# A nanobody against the DnaJ J domain, change by change

The starting design is a 126-residue nanobody modelled against the helices and adjoining loops of its target, the J domain of the chaperone DnaJ from Thermoplasma volcanium. All structures and binding outcomes here are computed, and none is measured.

Target sequence: DYYKILGVDRNASEEDIKKAFRELAKKWHPDLHPDNKAEAEEKFKEISEAYEVLSDPEKRRIYDQTG

Starting design: EVQLVESGGGVVQPGGSLRLSCAASGFISEFYNDYWYRQAAGIERELIASIYKKDLTVYVDSVKGRFTISRDNSENTMYLQMNSLRAEDTGLYYCARKQFYASSGVPGTLEMVKYWGQGTLVTVSS

Structure prediction before any mutation:
């Protein structure tokens, strides 16, 4: 569930989605976590995938319809 | 066979400006994130700017307000506008791209490949 991955409500605005991703990207970027690089990389992939779909209104609409 | 080629480095006085370019060629996936890193002599390479989908940008504090990352998707090129340059900005600047490949649309199956440019030297000195 991409909404859960970004920690936002299903009704989140585009601005809310961008804000959530910005904070998660700062938190989980693997180059900022040398001691937990493998974990950070996995988290970063997850949040990046969620943002790719939810930040695009068309992809978001399609994602919501398949659920 | 994805290649990233940086350009625009050079020598500039403190307070000056430079615009770096990074041209991407080869297969370009629909889903990618772009970055600028820099490396001063004797120091590890550090991430300084990121650009994500919908032009969401993130900067480290040391460059925030002075540097601007941008990109032109129609030209497959990204840029770093560097203003108010300081001596401590001297270093080798690298662009990088993380491309994501969907394997079947199943969540969590994305493959990720990171590409690096060769670096372009920026020297800030009087």
């Amino acid at each position: 569930d991409y909404y859960k991955i970004l920690g936002v409500d299903r009704n989140a605005s585009e601005e809310d989605i961008k804000k959530a991703f910005r904070e998660l990207a700062k938190k989980w970027h693997p180059d900022l976590h040398p001691d937990n690089k493998a974990e950070a990389e996995e988290k970063f992939k997850e949040i990046s995938e969620a943002y790719e779909v939810l930040s695009d209104p068309e992809k978001r609409r399609i994602y919501d319809q398949t659920g | 066979e994805v290649q990233l080629v940086e350009s625009g480095g050079g020598v500039v006085q403190p307070g000056g400006s430079l615009r770096l370019s990074c041209a991407a060629s080869g297969f370009i996936s629909e889903f990618y994130n772009d970055y600028w890193y820099r490396q001063a002599a004797g120091i590890e390479r550090e991430l300084i700017a990121s650009i994500y989908k919908k032009d969401l940008t993130v900067y480290v504090d040391s460059v925030k307000g002075r540097f601007t990352i941008s990109r032109d998707n129609s030209e497959n090129t990204m840029y770093l506008q560097m203003n108010s340059l300081r001596a401590e900005d001297t270093g080798l600047y690298y662009c990088a791209r993380k491309q994501f490949y969907a394997s079947s649309g199943v969540p969590g199956t994305l493959e990720m490949v990171k590409y690096w440019g060769q670096g372009t030297l920026v020297t800030v000195s009087s």

Residues are numbered sequentially along each chain, with no antibody scheme. Of the binder's three variable loops, CDR2 lays Y52 and L56 against target F21, while its K53 pairs with the acidic target residues E52 and D56. In CDR1, F31 rests on the target helix bearing S48, E49 and E52, and CDR3 follows that helix toward E41. Binder Y35, Y37 and L47 meet the target loop at H29 and D31.

Each design is compared with the working design, the best so far, which is initially this one.

## F to Y at position 31

Predicted binding is much weaker with F to Y at position 31. Binder F31 lies against target S48, E49 and E52, and tyrosine adds only a hydroxyl. That group may be hard to accommodate, but the variant has no reliable pose to confirm this.

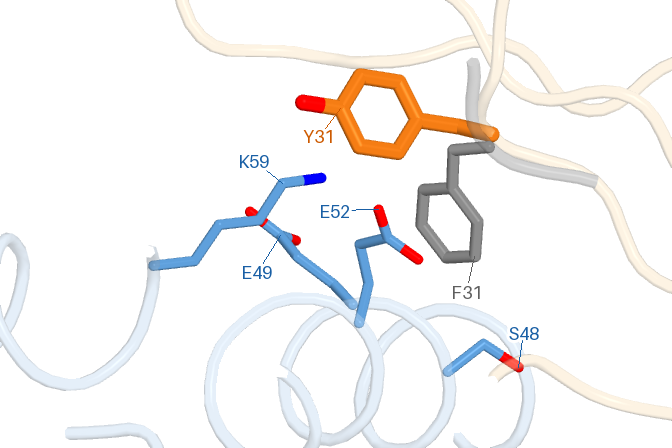
F to Y at position 31, overlaid on the earlier pose, with the old side chain gray, the new one orange and target S48, E49, E52 and K59 blue. Dashes in these pictures mark polar contacts in a single prediction; the text follows the consensus of the predictions, so the two can differ.

## F to L at position 31

The calculation also disfavors F to L at position 31. Leucine remains hydrophobic but lacks the flat ring, so it may cover the target helix less well. Its contacts are uncertain because the binder cannot be placed with confidence.

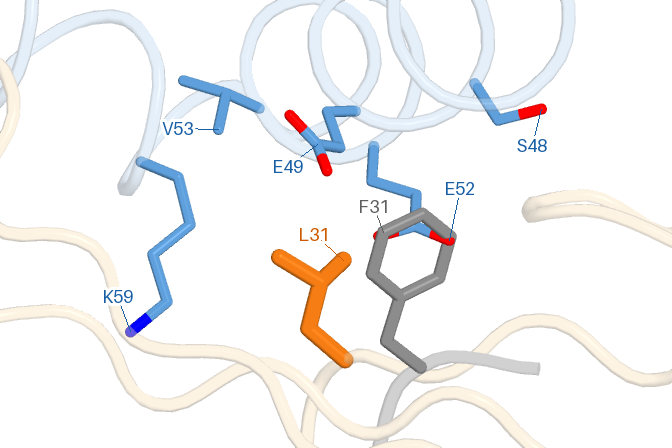
F to L at position 31, with target S48, E49 and E52.

## Y to I at position 52, K to E at position 54

With Y to I at position 52 and K to E at position 54, the design is predicted to bind worse. It gives up a ring that touches target F21, A25 and F44, and reverses a charge beside target S55, near the acidic D56. Either could hurt, and no dependable pose emerges.

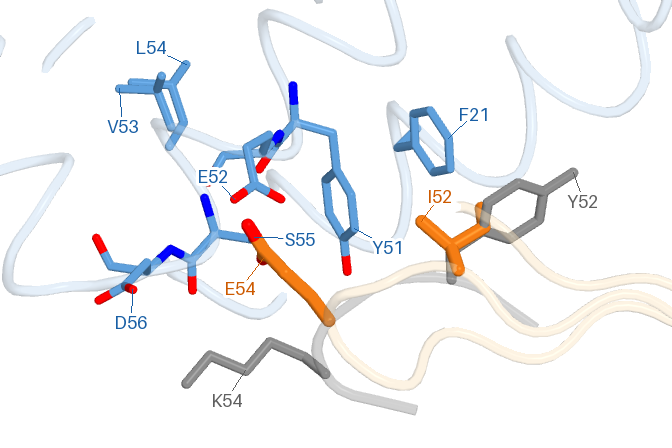
Y to I at position 52 and K to E at position 54, overlaid on the earlier pose near target F21, S55 and D56.

## K to N at position 53

Changing K to N at position 53 makes predicted binding far weaker. Binder K53 rests on target Y51, makes a backbone hydrogen bond to it, and forms salt bridges with target E52 and D56. Short, neutral asparagine cannot supply those charge pairs, a likely explanation although its pose is unresolved.

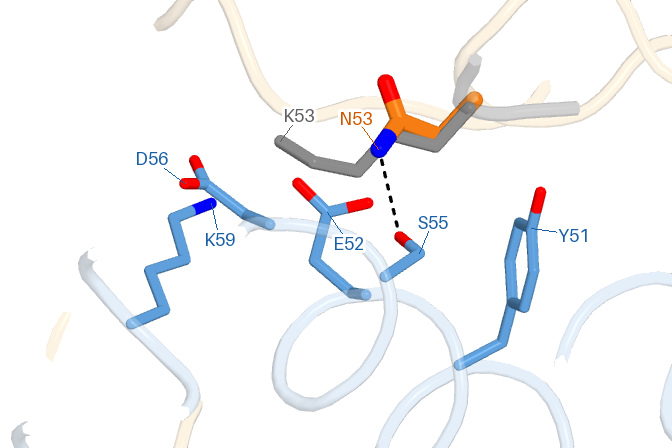
K to N at position 53, with target Y51, E52 and D56.

## Y to F at position 52

On its own, Y to F at position 52 is disfavored by the calculation. The ring that meets target F21, A25 and F44 survives, and only the hydroxyl goes. With no hydrogen bond to the target seen for that hydroxyl, and no trustworthy new pose, the loss is unexplained.

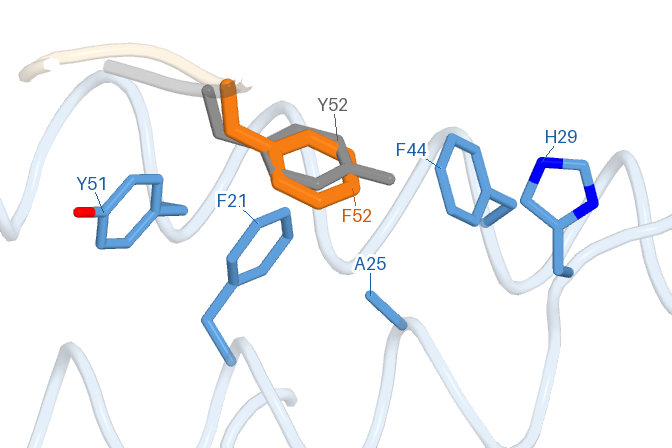
Y to F at position 52, with target F21, A25 and F44.

## A to R at position 102

Predicted binding is stronger with A to R at position 102. The alanine in CDR3 makes no lasting contact, whereas the long, positive arginine forms a salt bridge with target E49. This apparently outweighs the loss of binder G108's backbone hydrogen bond to E49 and of binder K53's packing against target E52. R102 joins the working design.

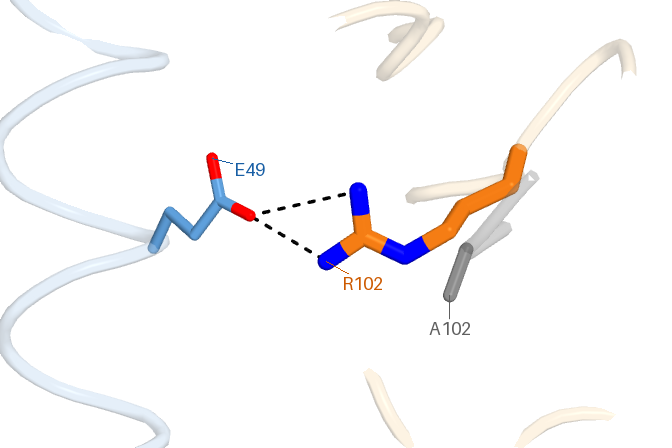
A to R at position 102, with target E49.

## E to R at position 30, N to D at position 33

The calculation favors E to R at position 30 together with N to D at position 33. Before and after, position 30 has no stable contact and position 33 only grazes target F44 and S48. Elsewhere, binder Y35 gains a hydrogen bond to target H29, and binder F100 settles against target F44. The benefit may therefore be indirect, and it cannot be assigned to either change alone. Both are carried forward.

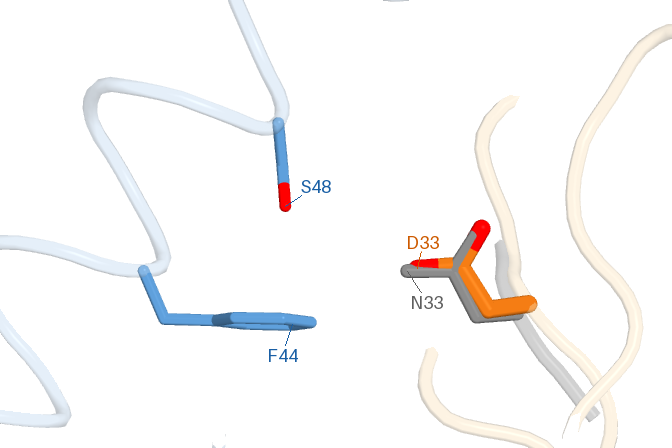
N to D at position 33, with target F44 and S48.

## K to F at position 54, L to W at position 56

A design with K to F at position 54 and L to W at position 56 is predicted to bind far worse. In the working design, K54 touches target K18 and S55, with a backbone hydrogen bond to K18, and L56 lies across target K18, F21 and R22. The binder now shifts: F54 takes over leucine's patch, W56 moves to target K26, H29 and L32, and binder Y35 leaves H29. The two rings may be too bulky for the original arrangement.

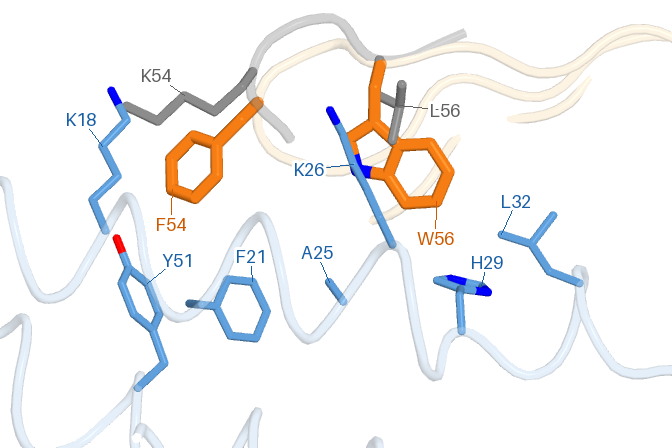
K to F at position 54 and L to W at position 56, with the old binder overlaid on the new pose near target K18, F21, K26 and H29.

## F to M at position 31, K to R at position 54

Predicted binding is much weaker after F to M at position 31 and K to R at position 54. M31 keeps the ring's contact with target E52 but loses S48. R54 hydrogen-bonds to the backbone of target S55 and lets go of K18. Even changes that preserve hydrophobicity and charge can alter the fit.

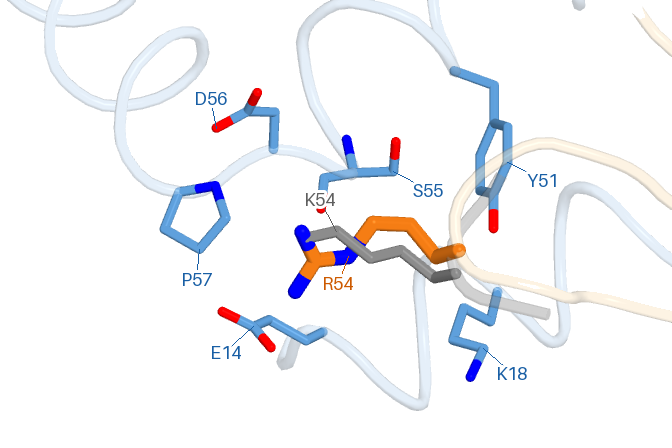
K to R at position 54, with target K18, S55 and D56.

## K to G at position 53, K to P at position 54

The calculation strongly disfavors K to G at position 53 with K to P at position 54. G53 loses the contacts with target Y51 and E52 and merely brushes F21. P54 touches target K18 and F21 but lacks the earlier backbone hydrogen bond. The pose shifts, perhaps because flexible glycine beside rigid proline reshapes CDR2.

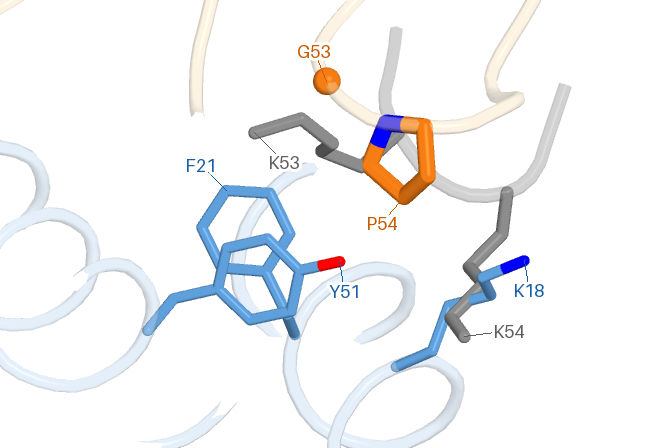
K to G at position 53 and K to P at position 54, with the old binder overlaid on the new pose near target K18, F21 and Y51.

## Y to F at position 52, Q to E at position 99

Combining Y to F at position 52 with Q to E at position 99 gives weaker predicted binding. F52 touches the same target residues as tyrosine, and position 99 has no regular partner in either form. Binder Y35 loses its hydrogen bond to target H29, but the local contacts do not show why.

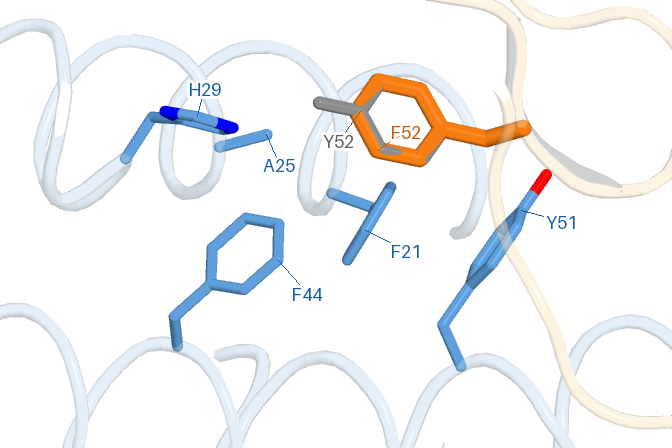
Y to F at position 52, with target F21, A25, H29 and F44.

## V to I at position 58, K to I at position 98

With V to I at position 58 and K to I at position 98, the design is predicted to bind better. One carbon larger than valine, I58 keeps target K26 and also reaches R22, and both of these have hydrocarbon stems suited to nonpolar packing. Binder K98 rests on target F44, whereas I98 only skims F44 and H29. Binder Y52 also loses target A25. The added packing at 58 is a plausible cause, though it is not tested alone. Both changes enter the working design.

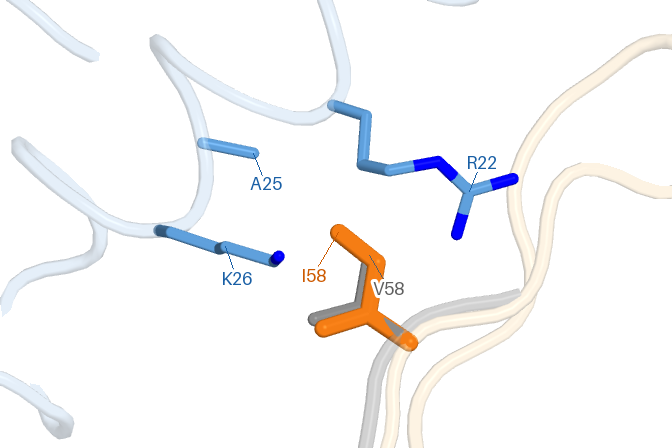
V to I at position 58, with target R22, A25 and K26.

## F to K at position 31, L to M at position 56

Predicted binding is weaker with F to K at position 31 and L to M at position 56. K31 touches target E52 without forming a salt bridge, and it loses S48. M56 retains leucine's partners, although binder K54 no longer lies against target K18. The earlier results at position 31 make the missing ring a reasonable suspect.

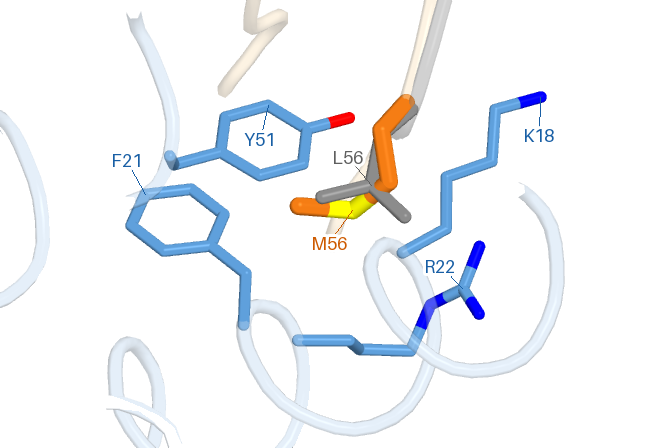
L to M at position 56, with target K18, F21 and R22.

## K to M at position 53, K to T at position 54

Together, K to M at position 53 and K to T at position 54 are strongly disfavored by the calculation. Methionine resembles lysine's stem but cannot form its salt bridge with target E52, and threonine may be too short to span target K18 and S55. Without a credible pose, this remains inference.

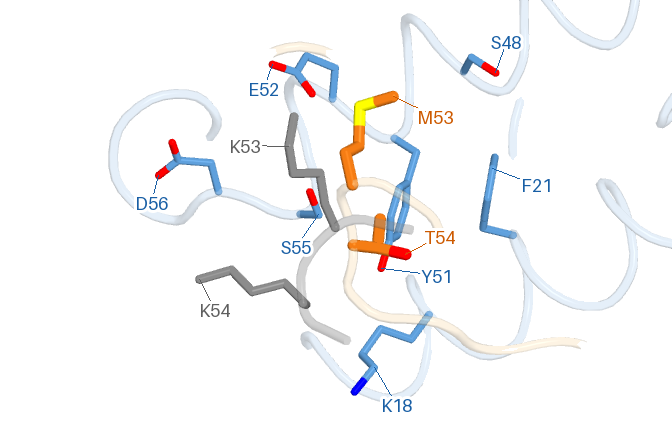
K to M at position 53 and K to T at position 54, overlaid on the earlier pose near target K18, Y51, E52 and S55.

## K to G at position 53, T to W at position 57

The design carrying K to G at position 53 and T to W at position 57 is predicted to bind much worse. W57 preserves threonine's backbone hydrogen bond to target R22. G53, however, loses target Y51 and E52, and binder K54 releases target K18 and S55. This again suggests that K53 anchors the loop, although the bulk of tryptophan may contribute.

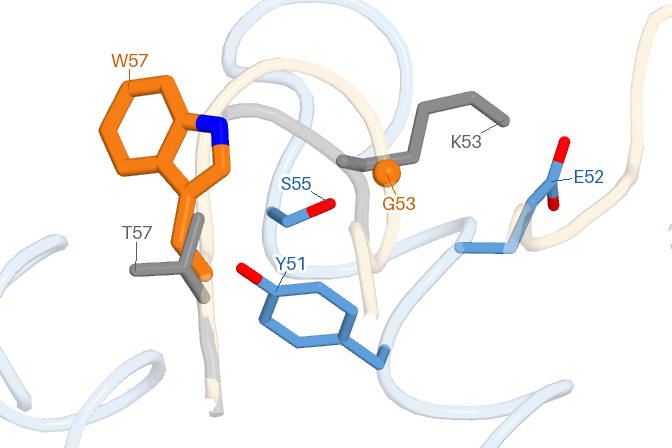
K to G at position 53 and T to W at position 57, with target Y51, E52 and S55.

## F to L at position 100, L to K at position 110

Changing F to L at position 100 and L to K at position 110 leaves predicted binding far weaker. L100 keeps target S48 but loses F44. Position 110 trades its packing and backbone hydrogen bond at target K45 for similar contacts at D31. The binder moves, and its F31 leaves target S48 and E52, suggesting that the original pair helps hold the pose.

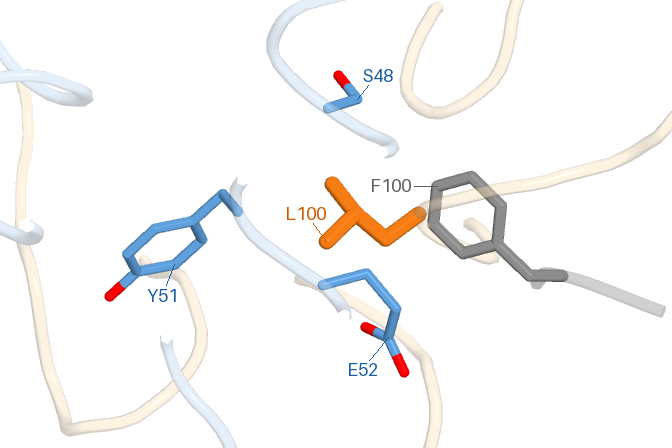
F to L at position 100, with the old binder overlaid on the new pose near target S48, Y51 and E52.

## F to Y at position 31, D to N at position 33

The calculation disfavors F to Y at position 31 combined with D to N at position 33. Y31 holds target E52 but loses S48, and N33 gives up aspartate's faint contact with target F44 and S48. The hydrogen bond from binder Y35 to target H29 also disappears. Tyrosine at 31 is already disfavored alone, so this does not establish a role for D33.

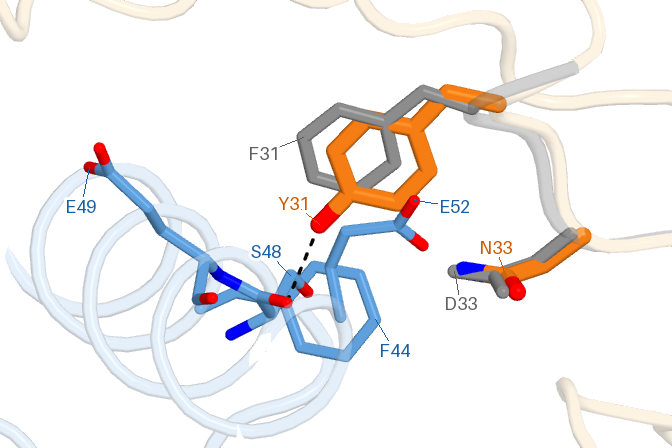
F to Y at position 31 and D to N at position 33, with target F44, S48, E49 and E52.

## The final design and what this target wants

The best design combines E to R at position 30, N to D at 33, V to I at 58, K to I at 98 and A to R at 102. It is predicted to bind far better than the start, with a confidently modelled interface.

Final design: EVQLVESGGGVVQPGGSLRLSCAASGFISRFYDDYWYRQAAGIERELIASIYKKDLTIYVDSVKGRFTISRDNSENTMYLQMNSLRAEDTGLYYCARIQFYRSSGVPGTLEMVKYWGQGTLVTVSS

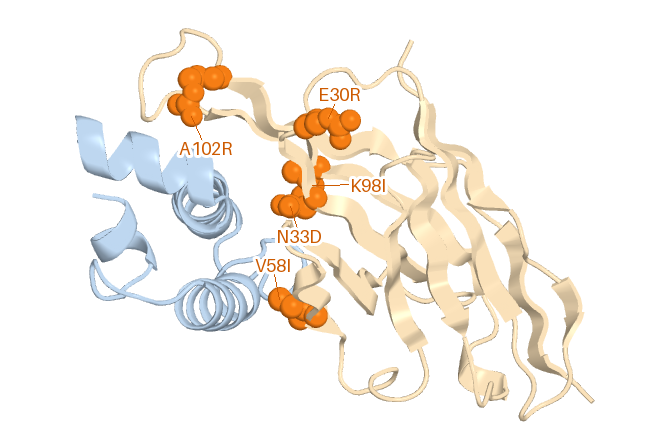
The whole final complex, with the target pale blue, the binder pale orange and the side chains that differ from the start as orange spheres.

Along the target's acidic helix, the predictions favor long, positive binder side chains: K53 for target E52 and R102 for target E49. They also favor phenylalanine at binder position 31, over target S48 and E52, above every alternative tried. Binder F100 and L110, tested only together, supply hydrophobic contact with target F44 and K45.

Around target F21 and the stems of K18, R22 and K26, the favored binder has tyrosine at 52, lysine at 54 and medium-sized aliphatic residues at 56 and 58. At the target loop, binder Y35 hydrogen-bonds to H29, while binder Y37 and K114 engage D31, though these positions are never varied.

The predictions argue against removing the lysine at 53, replacing the rings at 31 or 52, and placing large aromatics at both 54 and 56. Every design seen to shift the pose is predicted to bind far worse, despite the new contacts it makes.